Interviewer: The starting design is a 63-residue minibinder against hedgehog ferritin. How does it sit?

Target: MFFAIWKEIEDAKSLQFQALNTYSSLGLKLLEDADSLEEAGLFFCELSEEKQEGYFYLLELQKFCYLYFFNEPSEPDPDVPSWEGLSEAMEFAIELEKRLKQAVRILCHTAFLCGYSKVYDLLMNHLMEKEDEVVEQMQAHMGTVRSLAAQQEQGQHF

Starting binder: MSELQIAKKFASESGFNFDDEEIFELVDQIYDLKDNSEYNEETSKKLDELLDQLDEAIAKAIQ

Modelled complex:
Amino acid sequence: MFFAIWKEIEDAKSLQFQALNTYSSLGLKLLEDADSLEEAGLFFCELSEEKQEGYFYLLELQKFCYLYFFNEPSEPDPDVPSWEGLSEAMEFAIELEKRLKQAVRILCHTAFLCGYSKVYDLLMNHLMEKEDEVVEQMQAHMGTVRSLAAQQEQGQHF
Amino acid sequence: MSELQIAKKFASESGFNFDDEEIFELVDQIYDLKDNSEYNEETSKKLDELLDQLDEAIAKAIQ
């Protein structure tokens, strides 16, 4: 039982760390590439900061939940895949956010059913409350990237 | 003691008043799928379906 919630915290924390690095890299790339992508770039940079906060919340939960006495938190995996272009990168980011939402949802159920009500309250207030619309916003920004690519193909008009 | 039996015990002791085999069977299926399957579009959709069923079962058990 204790190791079960520990594993779910570790899984969600790993995805939070991957997300904060991916979204930071993507946000900076969007800000570099075109002024018309500034809104998308700022969105991903801000989202990266939120994922960093979530990462530290999960680390704090491990220390708070007494589980730390018998386990050490894993070192974060810094692996950020390389991708060929912005569209591929944004598809990766959307899938990563979906994986993260699912992992946090499983963690919340684990905490609730195991009777860890303080852990459940912290997870709901700090991780789950913000997830409902993020994927939709990411999809909208991917639409912007695709529209810009189509316009560039037409830019030969003059 | 299985993870299902442990969860039932702690739920009972914390005032989480479930005696609902459907809830614990769904939990067992969710962990089995998560632990024994690769993450892909197909398994992710199945997990979401199970989680939705779990939400409904919990809501029914509480009300």

Designer: Its third helix lies along the target's Q102, R105, H109 and F112. Its second meets the target's K7, E8, D11 and I106, while its first helix and following loop reach the target's F112 to C114. All structures and outcomes here are computed, not measured.

Interviewer: The binder's I6 only grazes the target's M1. What does I6E do to complex formation?

Designer: It is predicted to favour it, so this becomes the template, our best design so far. E6 makes no steady contact, and the binder's K34 stops packing against the target's E8, so the contacts don't explain the gain.

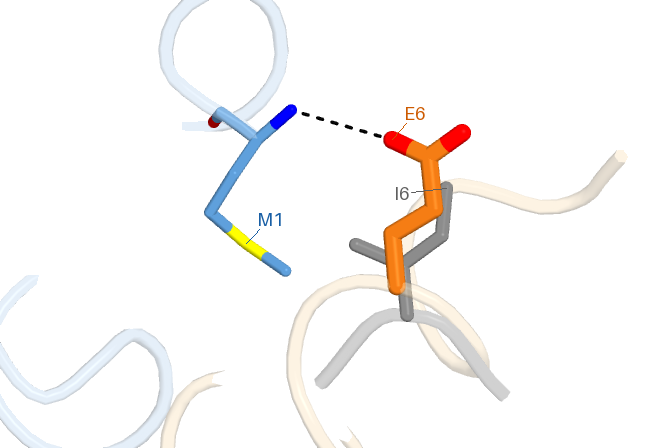
I6E near the target's M1, with the old side chain gray, the new one orange and target residues blue. In every panel, a dashed line is a polar contact in that particular model; the text follows the consensus of the predictions, so the two can differ.

Interviewer: K34 forms salt bridges with the target's E8 and D11, rests on I106 and lies near the like-charged K7. Would K34H disrupt binding?

Designer: Yes, predicted binding weakens, with no reliable placement on the target. Histidine is shorter and mostly neutral, so it probably cannot sustain those bridges.

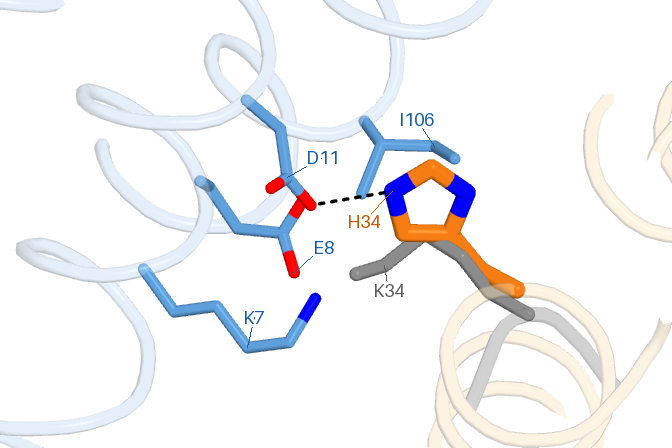
K34H with the target's K7, E8, D11 and I106.

Interviewer: Y39 hydrogen-bonds to the target's E95 and leans on R99, while S44 hydrogen-bonds to its Q102. True or false: Y39E+S44H would boost affinity.

Designer: False; predicted affinity falls, and the pose is uncertain. Glutamate may be repelled by the target's E95, or histidine may crowd its Q102.

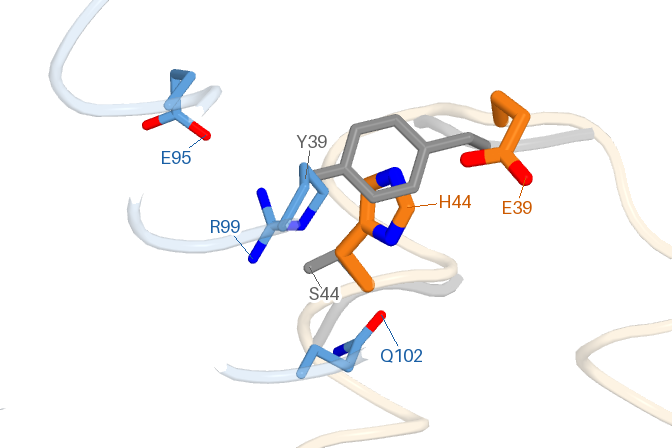
Y39E+S44H with the target's E95, R99 and Q102.

Interviewer: E3 has no steady contact. L51 packs against the target's R105, I106 and H109, with a backbone hydrogen bond to R105. How would you describe the impact of E3K+L51Q?

Designer: Strongly negative, most likely, with no dependable pose. Making a central hydrophobic residue polar is a plausible cause, though the charge reversal may contribute.

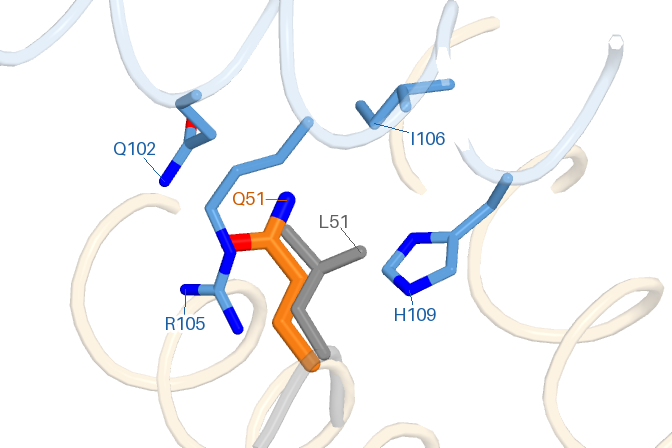
L51Q, overlaid on the template's pose, with the target's Q102, R105, I106 and H109.

Interviewer: If the binder carried just E3L at that non-contacting position, would binding get stronger?

Designer: No, it is expected to weaken, and the docking becomes uncertain. No lost contact accounts for that.

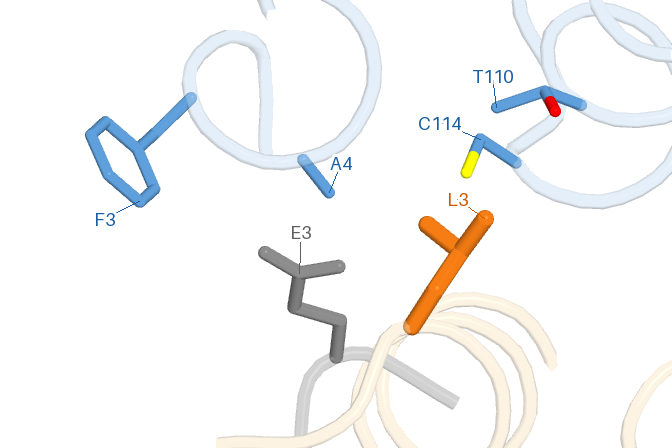
E3L with the target's F3, A4, T110 and C114.

Interviewer: The loop residue F16 rests against the target's F112. Is F16G a stronger binder than the template?

Designer: No, it is predicted to be weaker, without a trustworthy pose. Glycine removes the ring and may leave the loop too flexible.

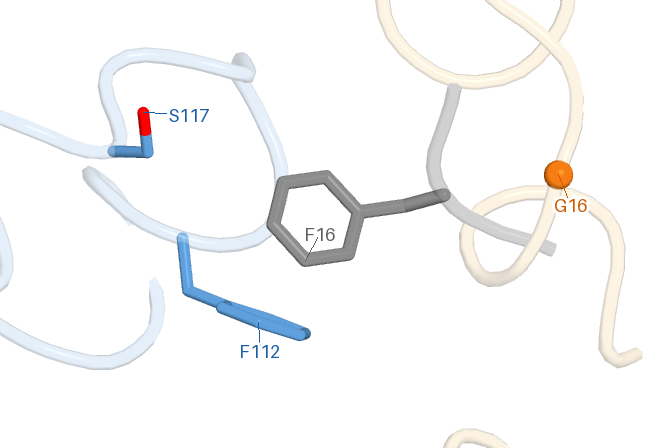
F16G with the target's F112 and S117.

Interviewer: A11 has no steady contact, and I58 packs against the target's F112. Predict the effect of A11I+I58Y on complex formation.

Designer: It is predicted to be disfavoured, and no clear pose emerges. Both swaps add bulk, so either might cause crowding.

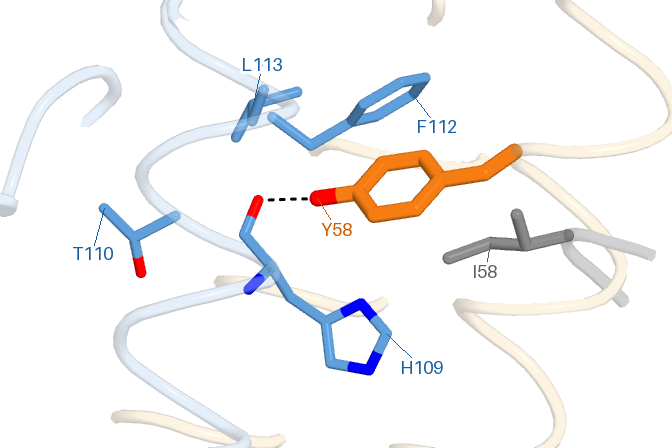
I58Y with the target's H109, T110, F112 and L113.

Interviewer: L47 lies against the target's Q102. Would L47M disrupt binding?

Designer: No, modelled binding looks undisturbed, and the template stays. Methionine keeps that contact and also reaches the target's I106, apparently doing much the same hydrophobic job.

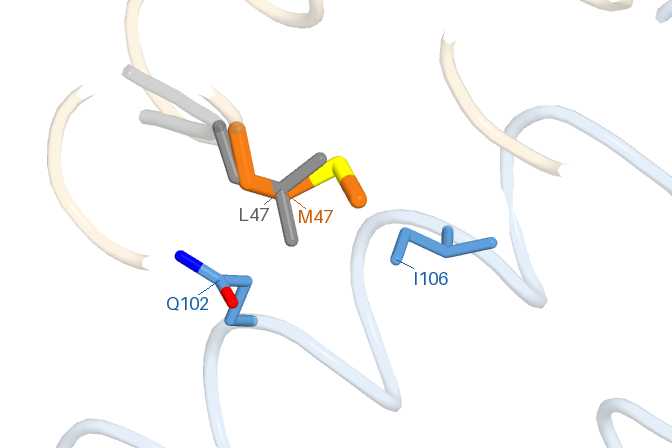
L47M with the target's Q102 and I106.

Interviewer: S14 sits against the target's G115, and F16 against its F112. True or false: S14D+F16P would boost affinity.

Designer: False; predicted affinity stays level, so neither is kept. D14 brushes the target's G115 and Y116, and P16 its L113. The ring is dispensable in this pairing, perhaps because proline stiffens the loop where glycine loosens it, though aspartate could be compensating.

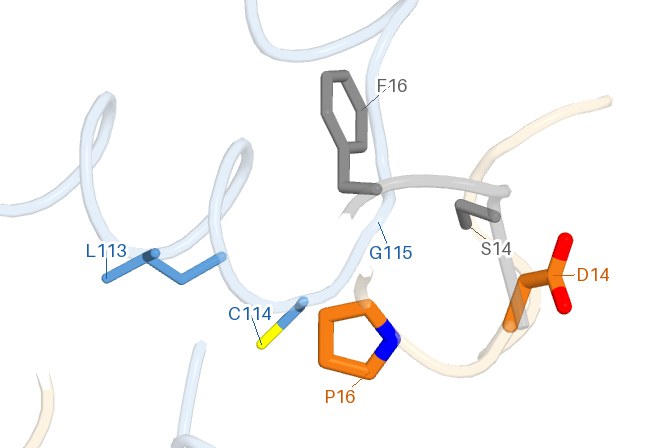
S14D+F16P, with the old binder overlaid on the new pose, beside the target's L113, C114 and G115.

Interviewer: D48 hydrogen-bonds to the target's Q102, and L54 packs against its H109. What is the impact of D48Q+L54N?

Designer: Very negative, most likely, and the binder's placement is doubtful. The third helix loses both a charge and a hydrophobic side chain, and either could matter.

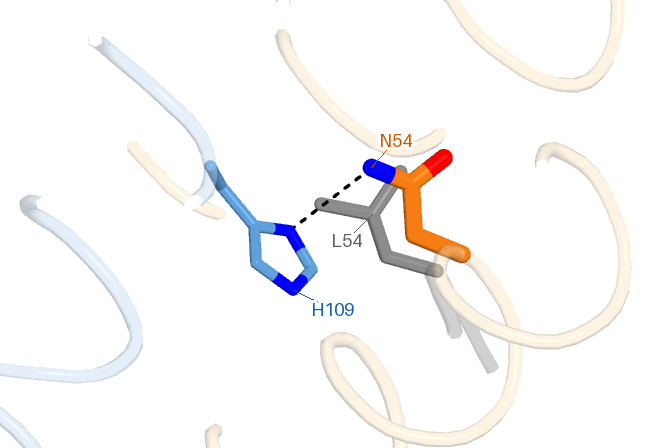
L54N with the target's H109.

Interviewer: Back to Y39, which touches the target's E95 and R99. With Y39T alone, would binding get stronger?

Designer: No, it is predicted to weaken sharply, with no convincing pose. Threonine keeps a hydroxyl but probably lacks the ring's reach and packing surface, which glutamate also fails to supply.

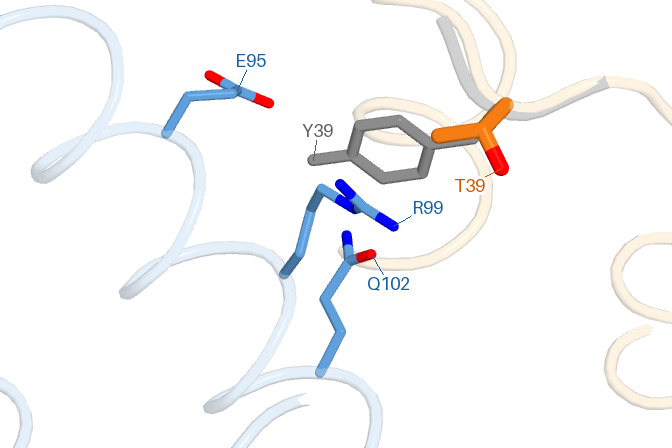
Y39T with the target's E95, R99 and Q102.

Interviewer: A7 has no steady contact, while L51 lies on the target's R105, I106 and H109. Is A7K+L51N stronger than the template?

Designer: No, far weaker by prediction, with the pose unresolved. Both designs with a polar residue at binder position 51 fare badly, suggesting it needs a hydrophobic one, though each carries a second swap.

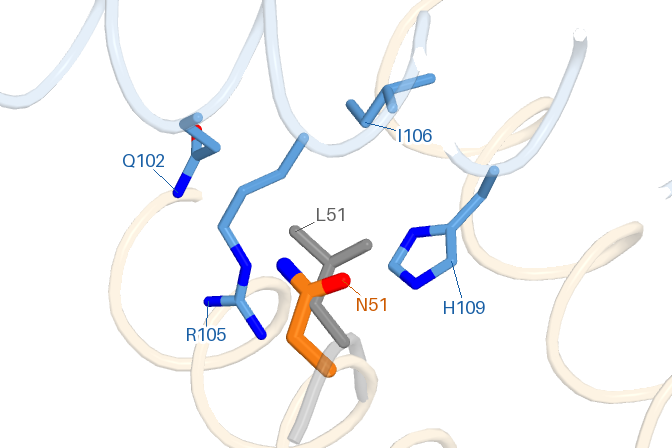
L51N, overlaid on the template's pose, with the target's Q102, R105, I106 and H109.

Interviewer: F10 now skims the target's G115 and Y116, V27 grazes its L113, and N40 has no steady contact. What does F10M+V27L+N40D do to complex formation?

Designer: It is predicted to favour it, and all three join the template. M10 packs against the target's M1 and F2, L27 still only grazes L113, and D40 stays free. The binder's E6 also gains packing with the target's F3, and Y39 a hydrogen bond to its Q102. Flexible methionine may ease the fit, but no swap is isolated.

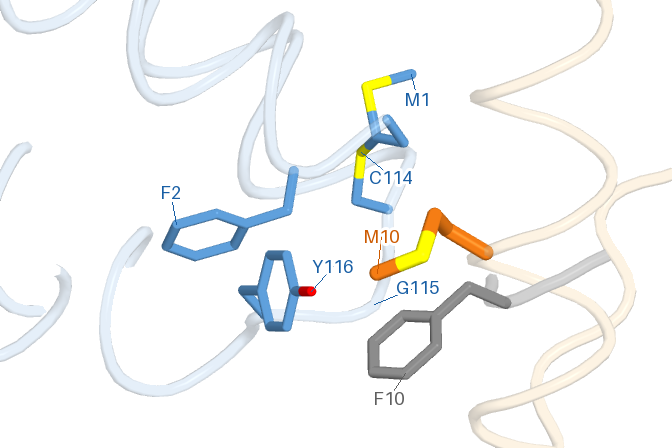
F10M with the target's M1, F2, C114, G115 and Y116.

Interviewer: Would D48E, at the residue hydrogen-bonded to the target's Q102, disrupt binding?

Designer: No, predicted binding is about the same, so the template stands. The longer acid keeps that bond and adds a salt bridge to the target's R105. The binder's L54 gains contact with the target's L113, but Y39 loses its bond to Q102, so the changes may cancel.

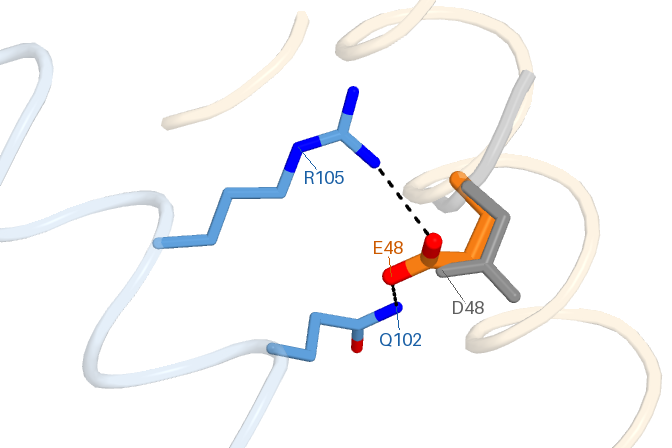
D48E with the target's Q102 and R105.

Interviewer: A7 still lacks a steady contact. Y31 packs against the target's E8 and I106 and hydrogen-bonds to its T110. True or false: A7V+Y31L would boost affinity.

Designer: True, predicted affinity rises greatly, and both carry forward. V7 packs against the target's C114, while L31 only brushes its E8 and I106, and M10 leaves its M1. Valine may fill a gap, or the smaller leucine may let the binder settle; the credit cannot be divided.

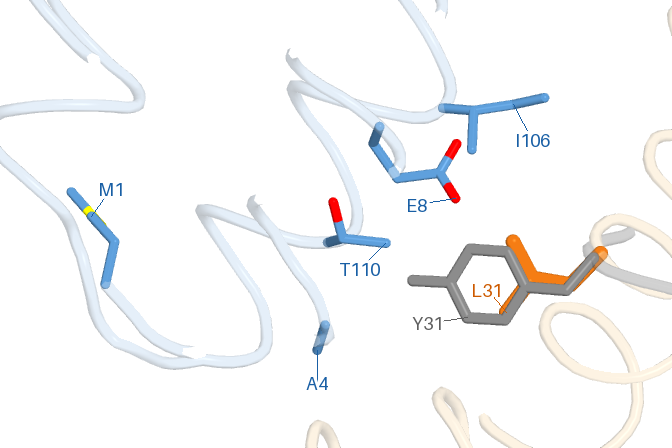
Y31L with the target's M1, A4, E8, I106 and T110.

Interviewer: A11 now lightly touches the target's L113 and C114. How would you describe the impact of A11S?

Designer: Positive, most likely, making this the template. Serine hydrogen-bonds to the backbone of the target's L113. It seems to add a polar anchor with little bulk, unlike the earlier isoleucine.

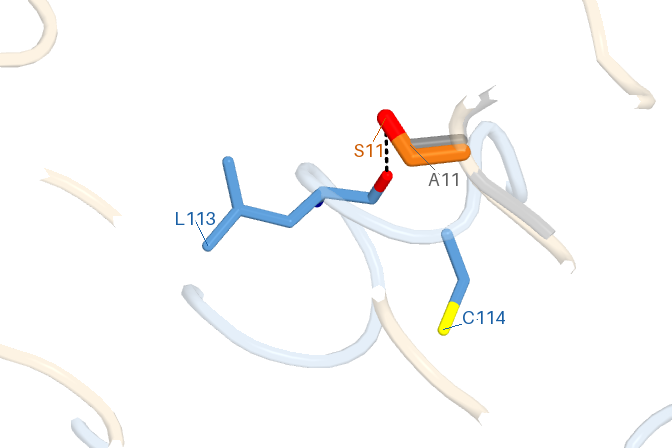
A11S with the target's L113 and C114.

Interviewer: Which design is best overall?

Designer: That last one, I6E+A7V+F10M+A11S+V27L+Y31L+N40D. It is predicted to bind far better than the start, with a confidently modelled interface.

Final binder: MSELQEVKKMSSESGFNFDDEEIFELLDQILDLKDNSEYDEETSKKLDELLDQLDEAIAKAIQ

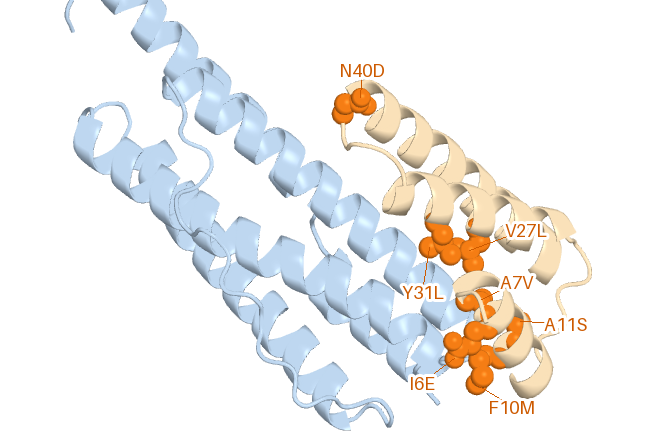
The final complex, with the target pale blue, the binder pale orange and side chains that differ from the start as orange spheres.

Interviewer: So what does this target want from a binder?

Designer: The predictions favour hydrophobic side chains along its Q102 to L113 stretch, supplied by the binder's L47, L51, L54 and I58, with methionine tolerated at 47. Polar contacts flank them: the binder's S44 and an acid at 48 bond to the target's Q102, while D52 and D55 pair with its R105. They also favour lysine at binder position 34, facing the target's E8 and D11, and tyrosine at 39, against its R99 and Q102.

Around the target's L113 to Y116, the best design uses modest hydrophobic residues, V7 and M10, with small hydroxyls, S11 and S14, bonding to the target's backbone. Its leucine at 31 is favoured together with that valine.

In the binder, the predictions argue against histidine at 34, threonine at 39, glycine at 16 and leucine at 3. Less certainly, because those swaps come in pairs, they discourage polar residues at 51 or 54 and extra bulk at 11, 44 or 58.